Mutating a helical minibinder against a Bacteroidales Rieske domain protein

The target was a Rieske domain-containing protein from Bacteroidales, possibly one domain of a longer chain. The site under the starting binder had two parts: a hydrophobic stretch near the target's N-terminus, and a patch of exposed phenylalanines rimmed by polar side chains.

Target sequence: MNRFAYIVFSAVFFMSISSCREEEENPIPNRNVNVNTPYADYMQLRNAGSHIEYKYGNFYAAGTLLGFGGILIFRDYDNKLHAADLACPVEADENVTVEVNMPYAICPQCNTKYDLTFGFCTPVSGPGKFPLKIYQSVFEAGDYIQVRN

Starting binder: SLEEYLQILKIIAQLIKTAIERRIRELESILKKAPEPGTRENIERMIRRNEKAKREVEEKQRILETMIMIVRSQ

Predicted complex (target, then binder):
């Protein structure tokens, strides 16, 4: 068997595993994400319950891409970093974004409350049925954080 | 050799299974600490999905053992 056949068989053989292929669909449209934090923002994110928001309408480094409604980066209460889109999944409108008051984020339009405590961003009150759109690729280097999709 | 390739797939399957088991333990630990009922329900669903995935990997491990036995008999 040639190397191509081995690669194809391996990919097919393991692709059916549910946890490897099952990502929950979210009403928030996919848009490109590319955020590199400056040092000051990284320092702000060191402690549990810390957060920072990258919102449209502000100036950022060239190449910065803020997804659909903007990017929330936060450190949860187990000290793990997470990134989520700021857009509320109920409206799915880039201009309707949650207001963060750790450990919650609250949509000002529909009043859905999202629980950020351990990074799942699950709706726990209000009309929302979907969590905030989470970006899985969060990389912490020695002096910056990178978020991509 | 085909057998060497299948042995590599066995290692990969074991690594995947170990990662799933670690994820389940992590979710169970968080479940103990999560006060919000909605968050707890979400975590319980995630645990069930990972338990299903673990069973799927175990079936793939059995398939690989059978394939290795067949290759060795030739």
């Amino acid at each position: 068997m040639n190397r191509f056949a081995y690669i194809v068989f391996s990919a097919v053989f393991f692709m059916s595993i549910s946890s490897c292929r099952e990502e929950e669909e979210n009403p928030i449209p996919n848009r490109n994400v590319n955020v590199n934090t400056p040092y000051a923002d990284y320092m702000q994110l060191r402690n549990a319950g810390s957060h920072i928001e990258y919102k449209y309408g502000n100036f950022y480094a060239a190449g910065t891409l803020l997804g659909f409604g903007g990017i929330l980066i936060f450190r949860d209460y187990d000290n793990k970093l997470h990134a989520a889109d700021l857009a509320c999944p109920v409206e799915a409108d880039e201009n309707v974004t949650v207001e963060v008051n750790m450990p919650y984020a609250i949509c000002p339009q529909c009043n859905t409350k999202y629980d950020l405590t351990f990074g799942f961003c699950t709706p726990v009150s209000g009309p929302g049925k979907f969590p905030l759109k989470i970006y899985q690729s969060v990389f912490e280097a020695g002096d910056y954080i990178q978020v991509r999709n | 050799s085909l057998e060497e390739y299948l042995q590599i797939l066995k290692i990969i399957a074991q690594l995947i299974k170990t990662a799933i088991e670690r994820r389940i333990r992590e979710l169970e630990s968080i479940l103990k600490k999560a006060p919000e009922p909605g968050t707890r329900e979400n975590i319980e669903r995630m645990i069930r999905r990972n338990e299903k995935a673990k069973r799927e990997v175990e079936e793939k491990q059995r398939i690989l053992e059978t394939m290795i036995m067949i290759v060795r008999s030739q």

The structures and the effects on binding all came from prediction, so they are plausible estimates rather than measurements.

The binder began as two helices joined by a loop. Its L27, I30, I43 and M46 gathered around target F118 and F120, while K33, E36, T39 and N42 made polar contacts nearby. The far ends of the helices lay against target F9, F13 and F14. Each design was compared with the incumbent, the best so far, and carried forward only if it improved on it.

The first design, I20Y+E36F, was predicted to weaken binding greatly. Binder I20 had only grazed target S19, whereas E36 had hydrogen-bonded to target Y104 and lain against D115 and V124. Phenylalanine cannot make that bond, but with no reliable pose for the variant, the bulky Y20 was equally suspect.

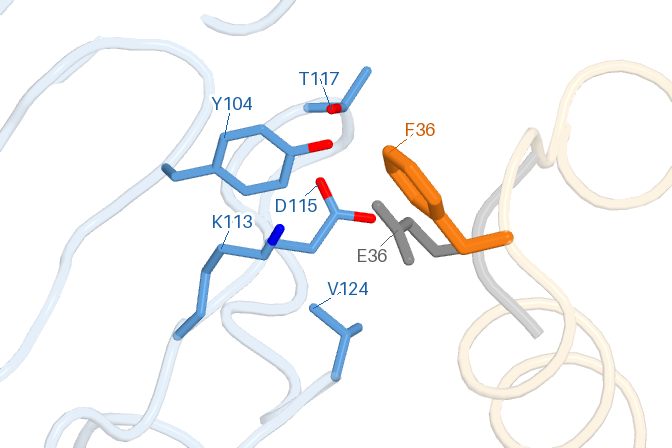
E36F laid onto the earlier pose near target Y104, D115 and V124, with the old side chain gray, the new one orange and target residues blue. Each close-up shows one of several predicted models, with close polar atoms joined by dashes; the description keeps to bonds found in a majority of the models.

K60F+M67F left predicted binding about the same. Binder K60 had hydrogen-bonded to target S16 and the F13 backbone; F60 instead rested on V12 and F13, and F67 reached target F9. The pose shifted and binder L9 and I12 left target F14, so the gains and losses may have cancelled.

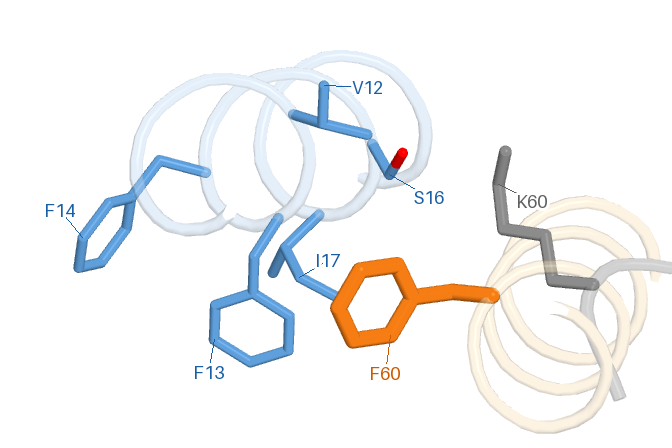
K60F with target V12, F13, S16 and I17.

I30M+I43M was strongly disfavored by the calculation. Both isoleucines had sat on target F120, with I30 also touching F118. Methionine is hydrophobic too, but longer and more flexible, so the patch may need a compact shape at one or both positions. No dependable pose emerged to test that.

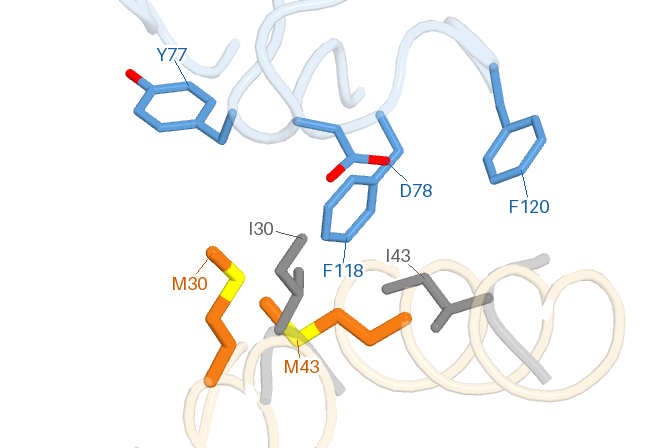
I30M and I43M with target D78, F118 and F120.

G38P+N42H was computed to be favorable and became the incumbent. Binder G38 had scarcely met the target, but P38 packed against target V124, and proline is well suited to the start of a helix. H42 gave up the asparagine's hydrogen bond to target T122 but lay against both T122 and F120, while binder T39 gained a bond to T122. Either mutation could have supplied the benefit.

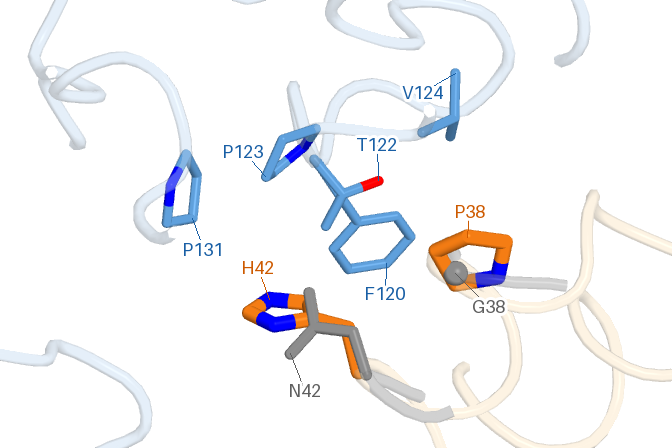
N42H and G38P with target F120, T122 and V124.

I30A+E56I was predicted to diminish binding. Binder A30 still touched target F120 but no longer reached F118, and I56 picked up target C20 where glutamate had made little contact. The thinner cover over the phenylalanines was the likelier cost.

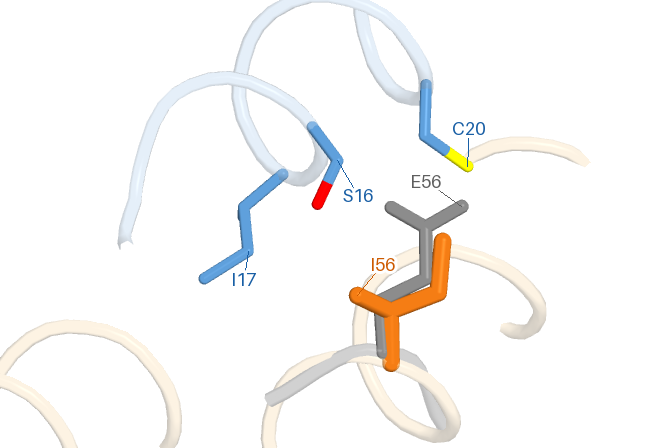
E56I with target S16, I17 and C20.

Y5L+R49I made no appreciable difference to the prediction. Binder Y5 had packed on target Y6 and F9 and hydrogen-bonded to S10, which leucine merely brushed, suggesting that those contacts mattered little. I49 exchanged a salt bridge with target E24 for packing on R21, and binder R45 took over the bridge.

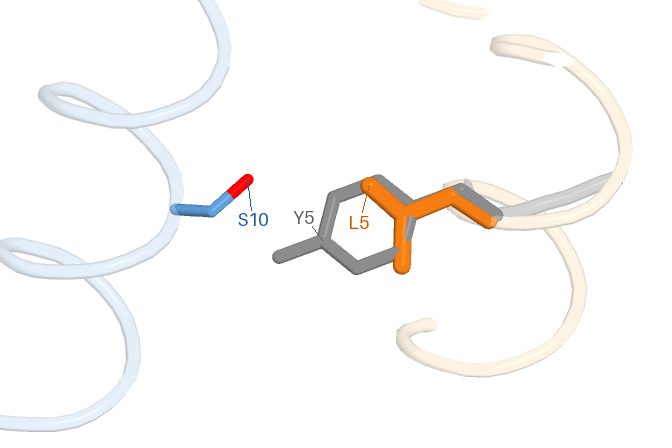
Y5L near target S10, with the old binder laid onto the new pose.

The calculation was indifferent to L27H+K60F. Binder H27 lay on target F120 as leucine had, so a somewhat polar ring seemed tolerable there. F60 again gave up lysine's hydrogen bonding, this time packing on target F9 and F13 as neighboring contacts reshuffled.

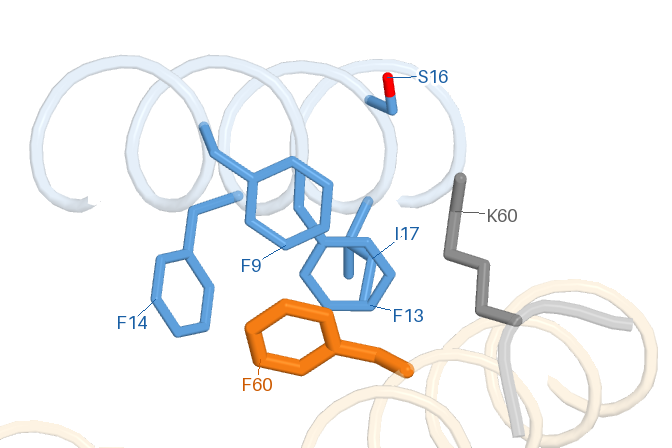
K60F with target F9, F13 and I17.

L9Y+N50K was computed to be roughly neutral. Binder Y9 kept target F14 and swapped F9 for F13, while binder Y5 lost several contacts. Neither residue at binder position 50 touched the target steadily.

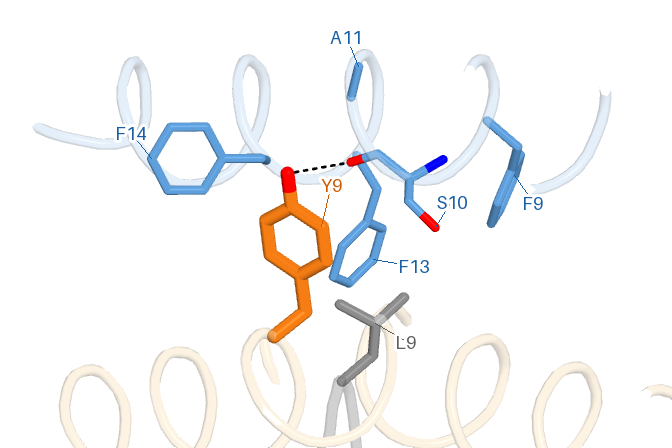
L9Y with target F9, F13 and F14.

With E36Y+M46F, predicted binding held level. Binder Y36 preserved the hydrogen bond to target Y104 and removed a negative charge from beside D115, and F46 extended from target F120 to E22 and E24. Binder P35 and P38, however, lost their packing on target F118 and V124, perhaps offsetting the gains.

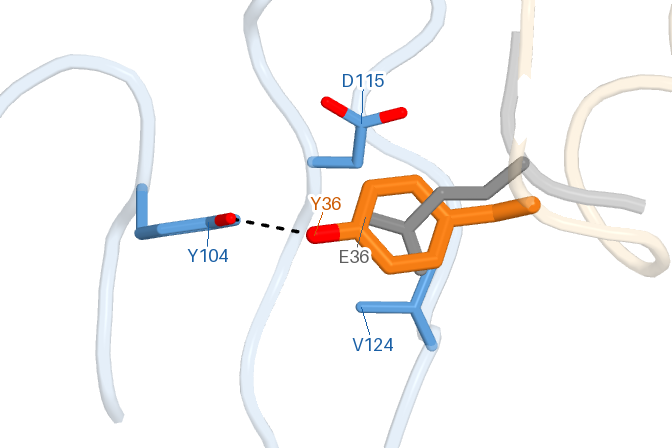
E36Y with target Y104, D115 and V124.

T39S+V57F was computed to be highly unfavorable, and gave no trustworthy pose. Binder T39 had hydrogen-bonded to target D115 and T122; serine keeps the hydroxyl but lacks the methyl that may help position it. Alternatively, F57 may have been too large where valine had met target I17.

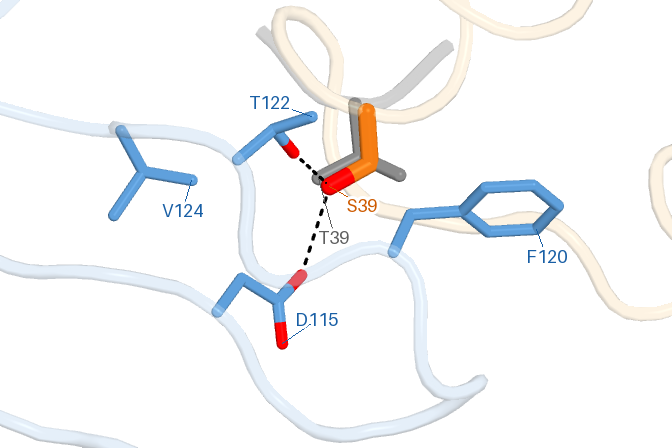
T39S with target D115, F120 and T122.

K33T+A53L was predicted to weaken binding sharply. Binder K33 had laid its chain along target F118 and formed a salt bridge with D78, which a short, neutral threonine cannot do. Leucine might also have crowded target C20, where binder A53 had fitted. The complex was too uncertain to separate these possibilities.

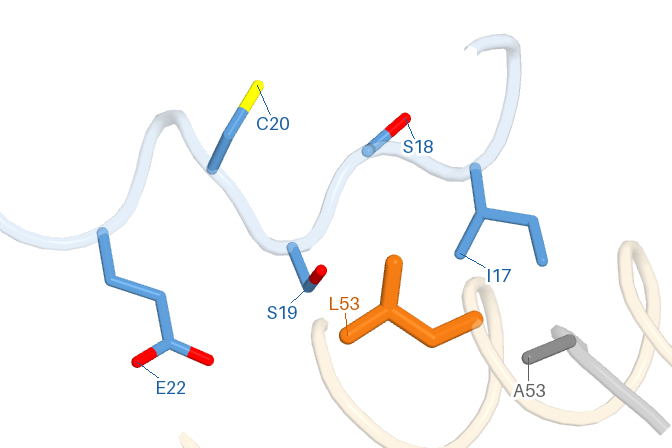
A53L with target I17, S19 and C20.

For A13V+T39L, the calculation was again heavily unfavorable, with no convincing pose. Leucine at binder position 39 would put a nonpolar group against target D115 and T122, removing both hydrogen bonds. Valine, a poorer helix former than alanine, also added bulk beside target F14.

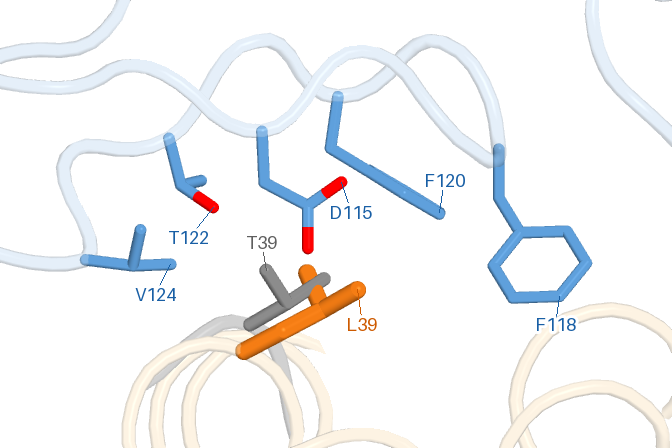
T39L with target D115, T122 and V124.

L2Y+L64I had essentially no computed effect. Binder Y2 gained packing on target Y6, and I64 stayed on target F13 as leucine had. Extra aromatic contact at this end again seemed to buy little.

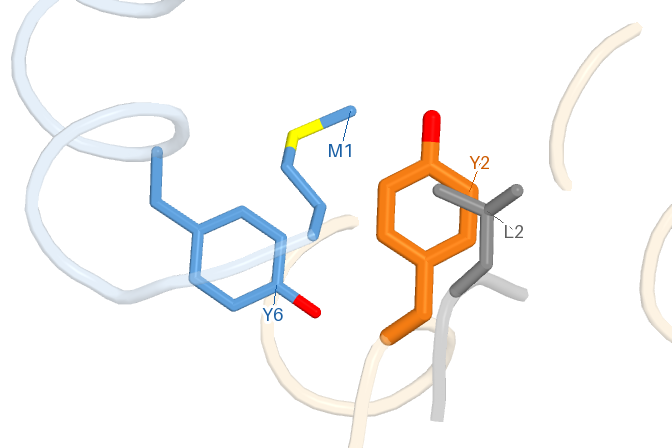
L2Y with target M1 and Y6.

P35K+K60Y was predicted to boost binding and became the new incumbent. Curiously, neither new side chain held a steady contact, although binder P35 had touched target F118 and K60 had engaged F13 and I17. Binder Y5 and L9 also let go of target F9, while I20 and N50 gained contacts with target R21, and A34 with F118. The benefit may have come from this reseating, but the mutated residues' own contacts did not explain it.

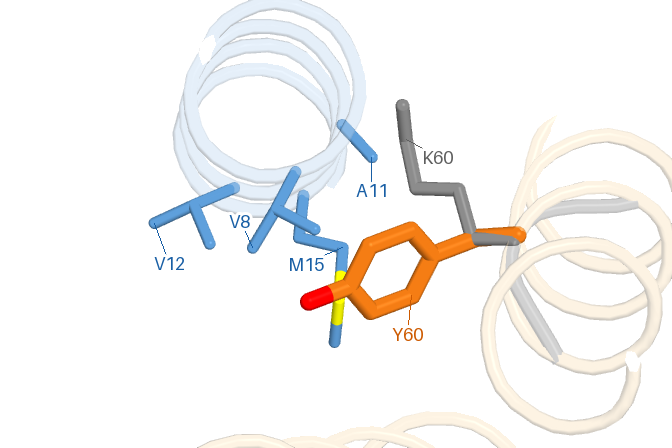
K60Y near target V8, A11, V12 and M15, with the old binder laid onto the new pose.

T39N+M67Y was predicted to diminish binding severely, leaving the pose undefined. Binder M67 had no stable contact to lose, which pointed toward T39. Asparagine is polar, but probably could not reproduce threonine's geometry between target D115 and T122. Serine, leucine and asparagine had now all fared badly there, though always alongside another mutation.

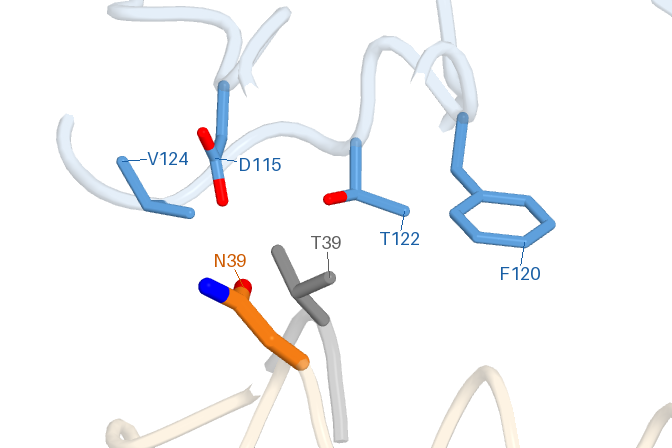
T39N laid onto the earlier pose near target D115 and T122.

E36D+Y60K was strongly disfavored in the calculation. Binder D36, one methylene shorter than glutamate, lost target Y104 and V124, and the binder adopted a different pose. The restored K60 regained target F13, S16 and I17 without rescuing the design. Since earlier incumbents had carried K60, the shortened side chain probably contributed, though the reversion may have cost something too.

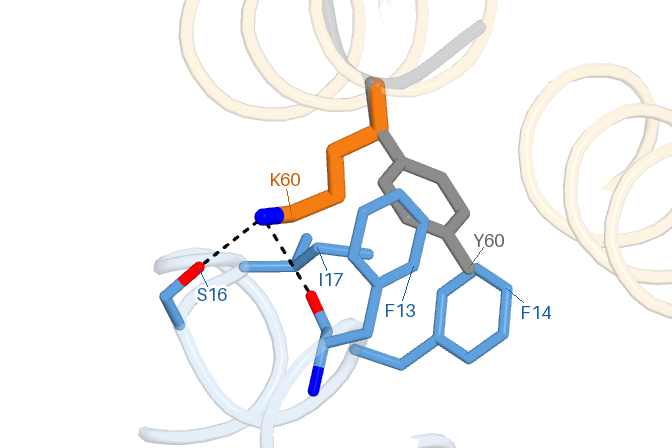
Y60K near target F13, S16 and I17, with the old binder laid onto the new pose.

L9N+A19G left the prediction practically unchanged. Neither original binder residue had a steady contact in the incumbent. N9 touched target F14 and G19 stayed clear, consistent with both positions being peripheral.

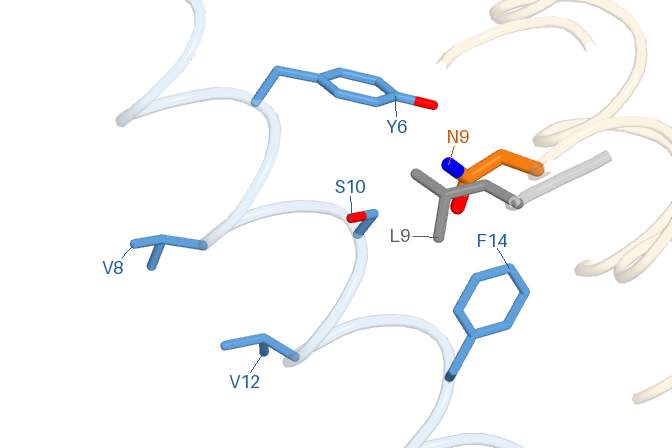
L9N with target S10, V12 and F14.

L9V+H42E was computed to be unfavorable. Binder V9 only skimmed target S10, and that position had tolerated other residues. E42 lost histidine's packing on target F120 and hardly reached T122, while binder I20 and R23 lost target R21 and E22. Replacing a ring with a carboxylate beside the aromatic patch was the more plausible cause.

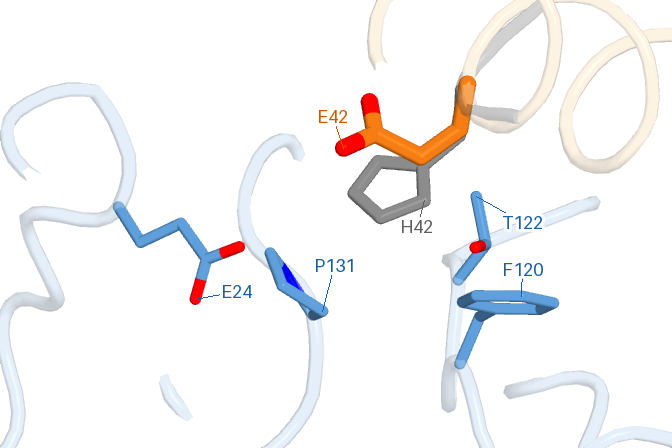
H42E with target E24, F120 and T122.

L9I+E36Y was neither favored nor disfavored by the calculation. Binder I9 stayed off the target. Y36 again kept the bond to target Y104 and packed on D115 and V124, suggesting that reach and hydrogen bonding mattered more there than charge.

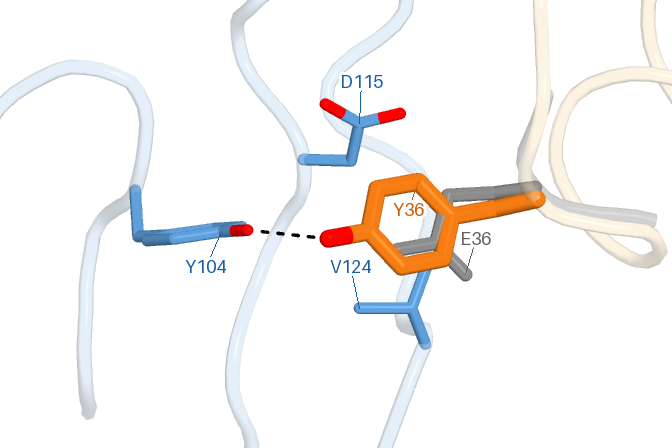
E36Y with target Y104, D115 and V124.

The best design overall carried P35K+G38P+N42H+K60Y. It was predicted to bind far more strongly than the start, with a confidently modelled interface.

Final binder: SLEEYLQILKIIAQLIKTAIERRIRELESILKKAKEPPTREHIERMIRRNEKAKREVEEYQRILETMIMIVRSQ

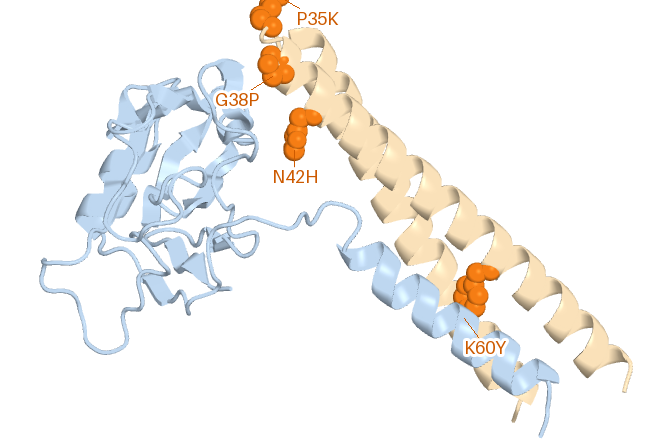
The whole final complex, with the target pale blue, the binder pale orange and side chains that differ from the start as orange spheres.

With the caution that mutations always came in pairs, the predictions favored a binder centered on target F118 and F120, covered by isoleucines at binder positions 30 and 43, with some latitude at 27 and 46. Around that core they favored K33 for target D78, a long hydrogen-bonding residue at 36 for Y104, proline at 38 against V124, threonine at 39 between D115 and T122, and histidine at 42 over F120 and T122. Binder I20, R23, R49, N50 and A53 completed the interface along target R21 to E24, with the arginines pairing with its glutamates.

The predictions argued against replacing binder T39, shortening 30, 33 or 36, putting methionines at both 30 and 43, or placing an acid at 42, and less clearly against bulk at 20, 53 and 57. Added aromatic packing on the target's hydrophobic N-terminal stretch brought no computed gain, and the best design kept no steady contact with target F9, F13 or F14.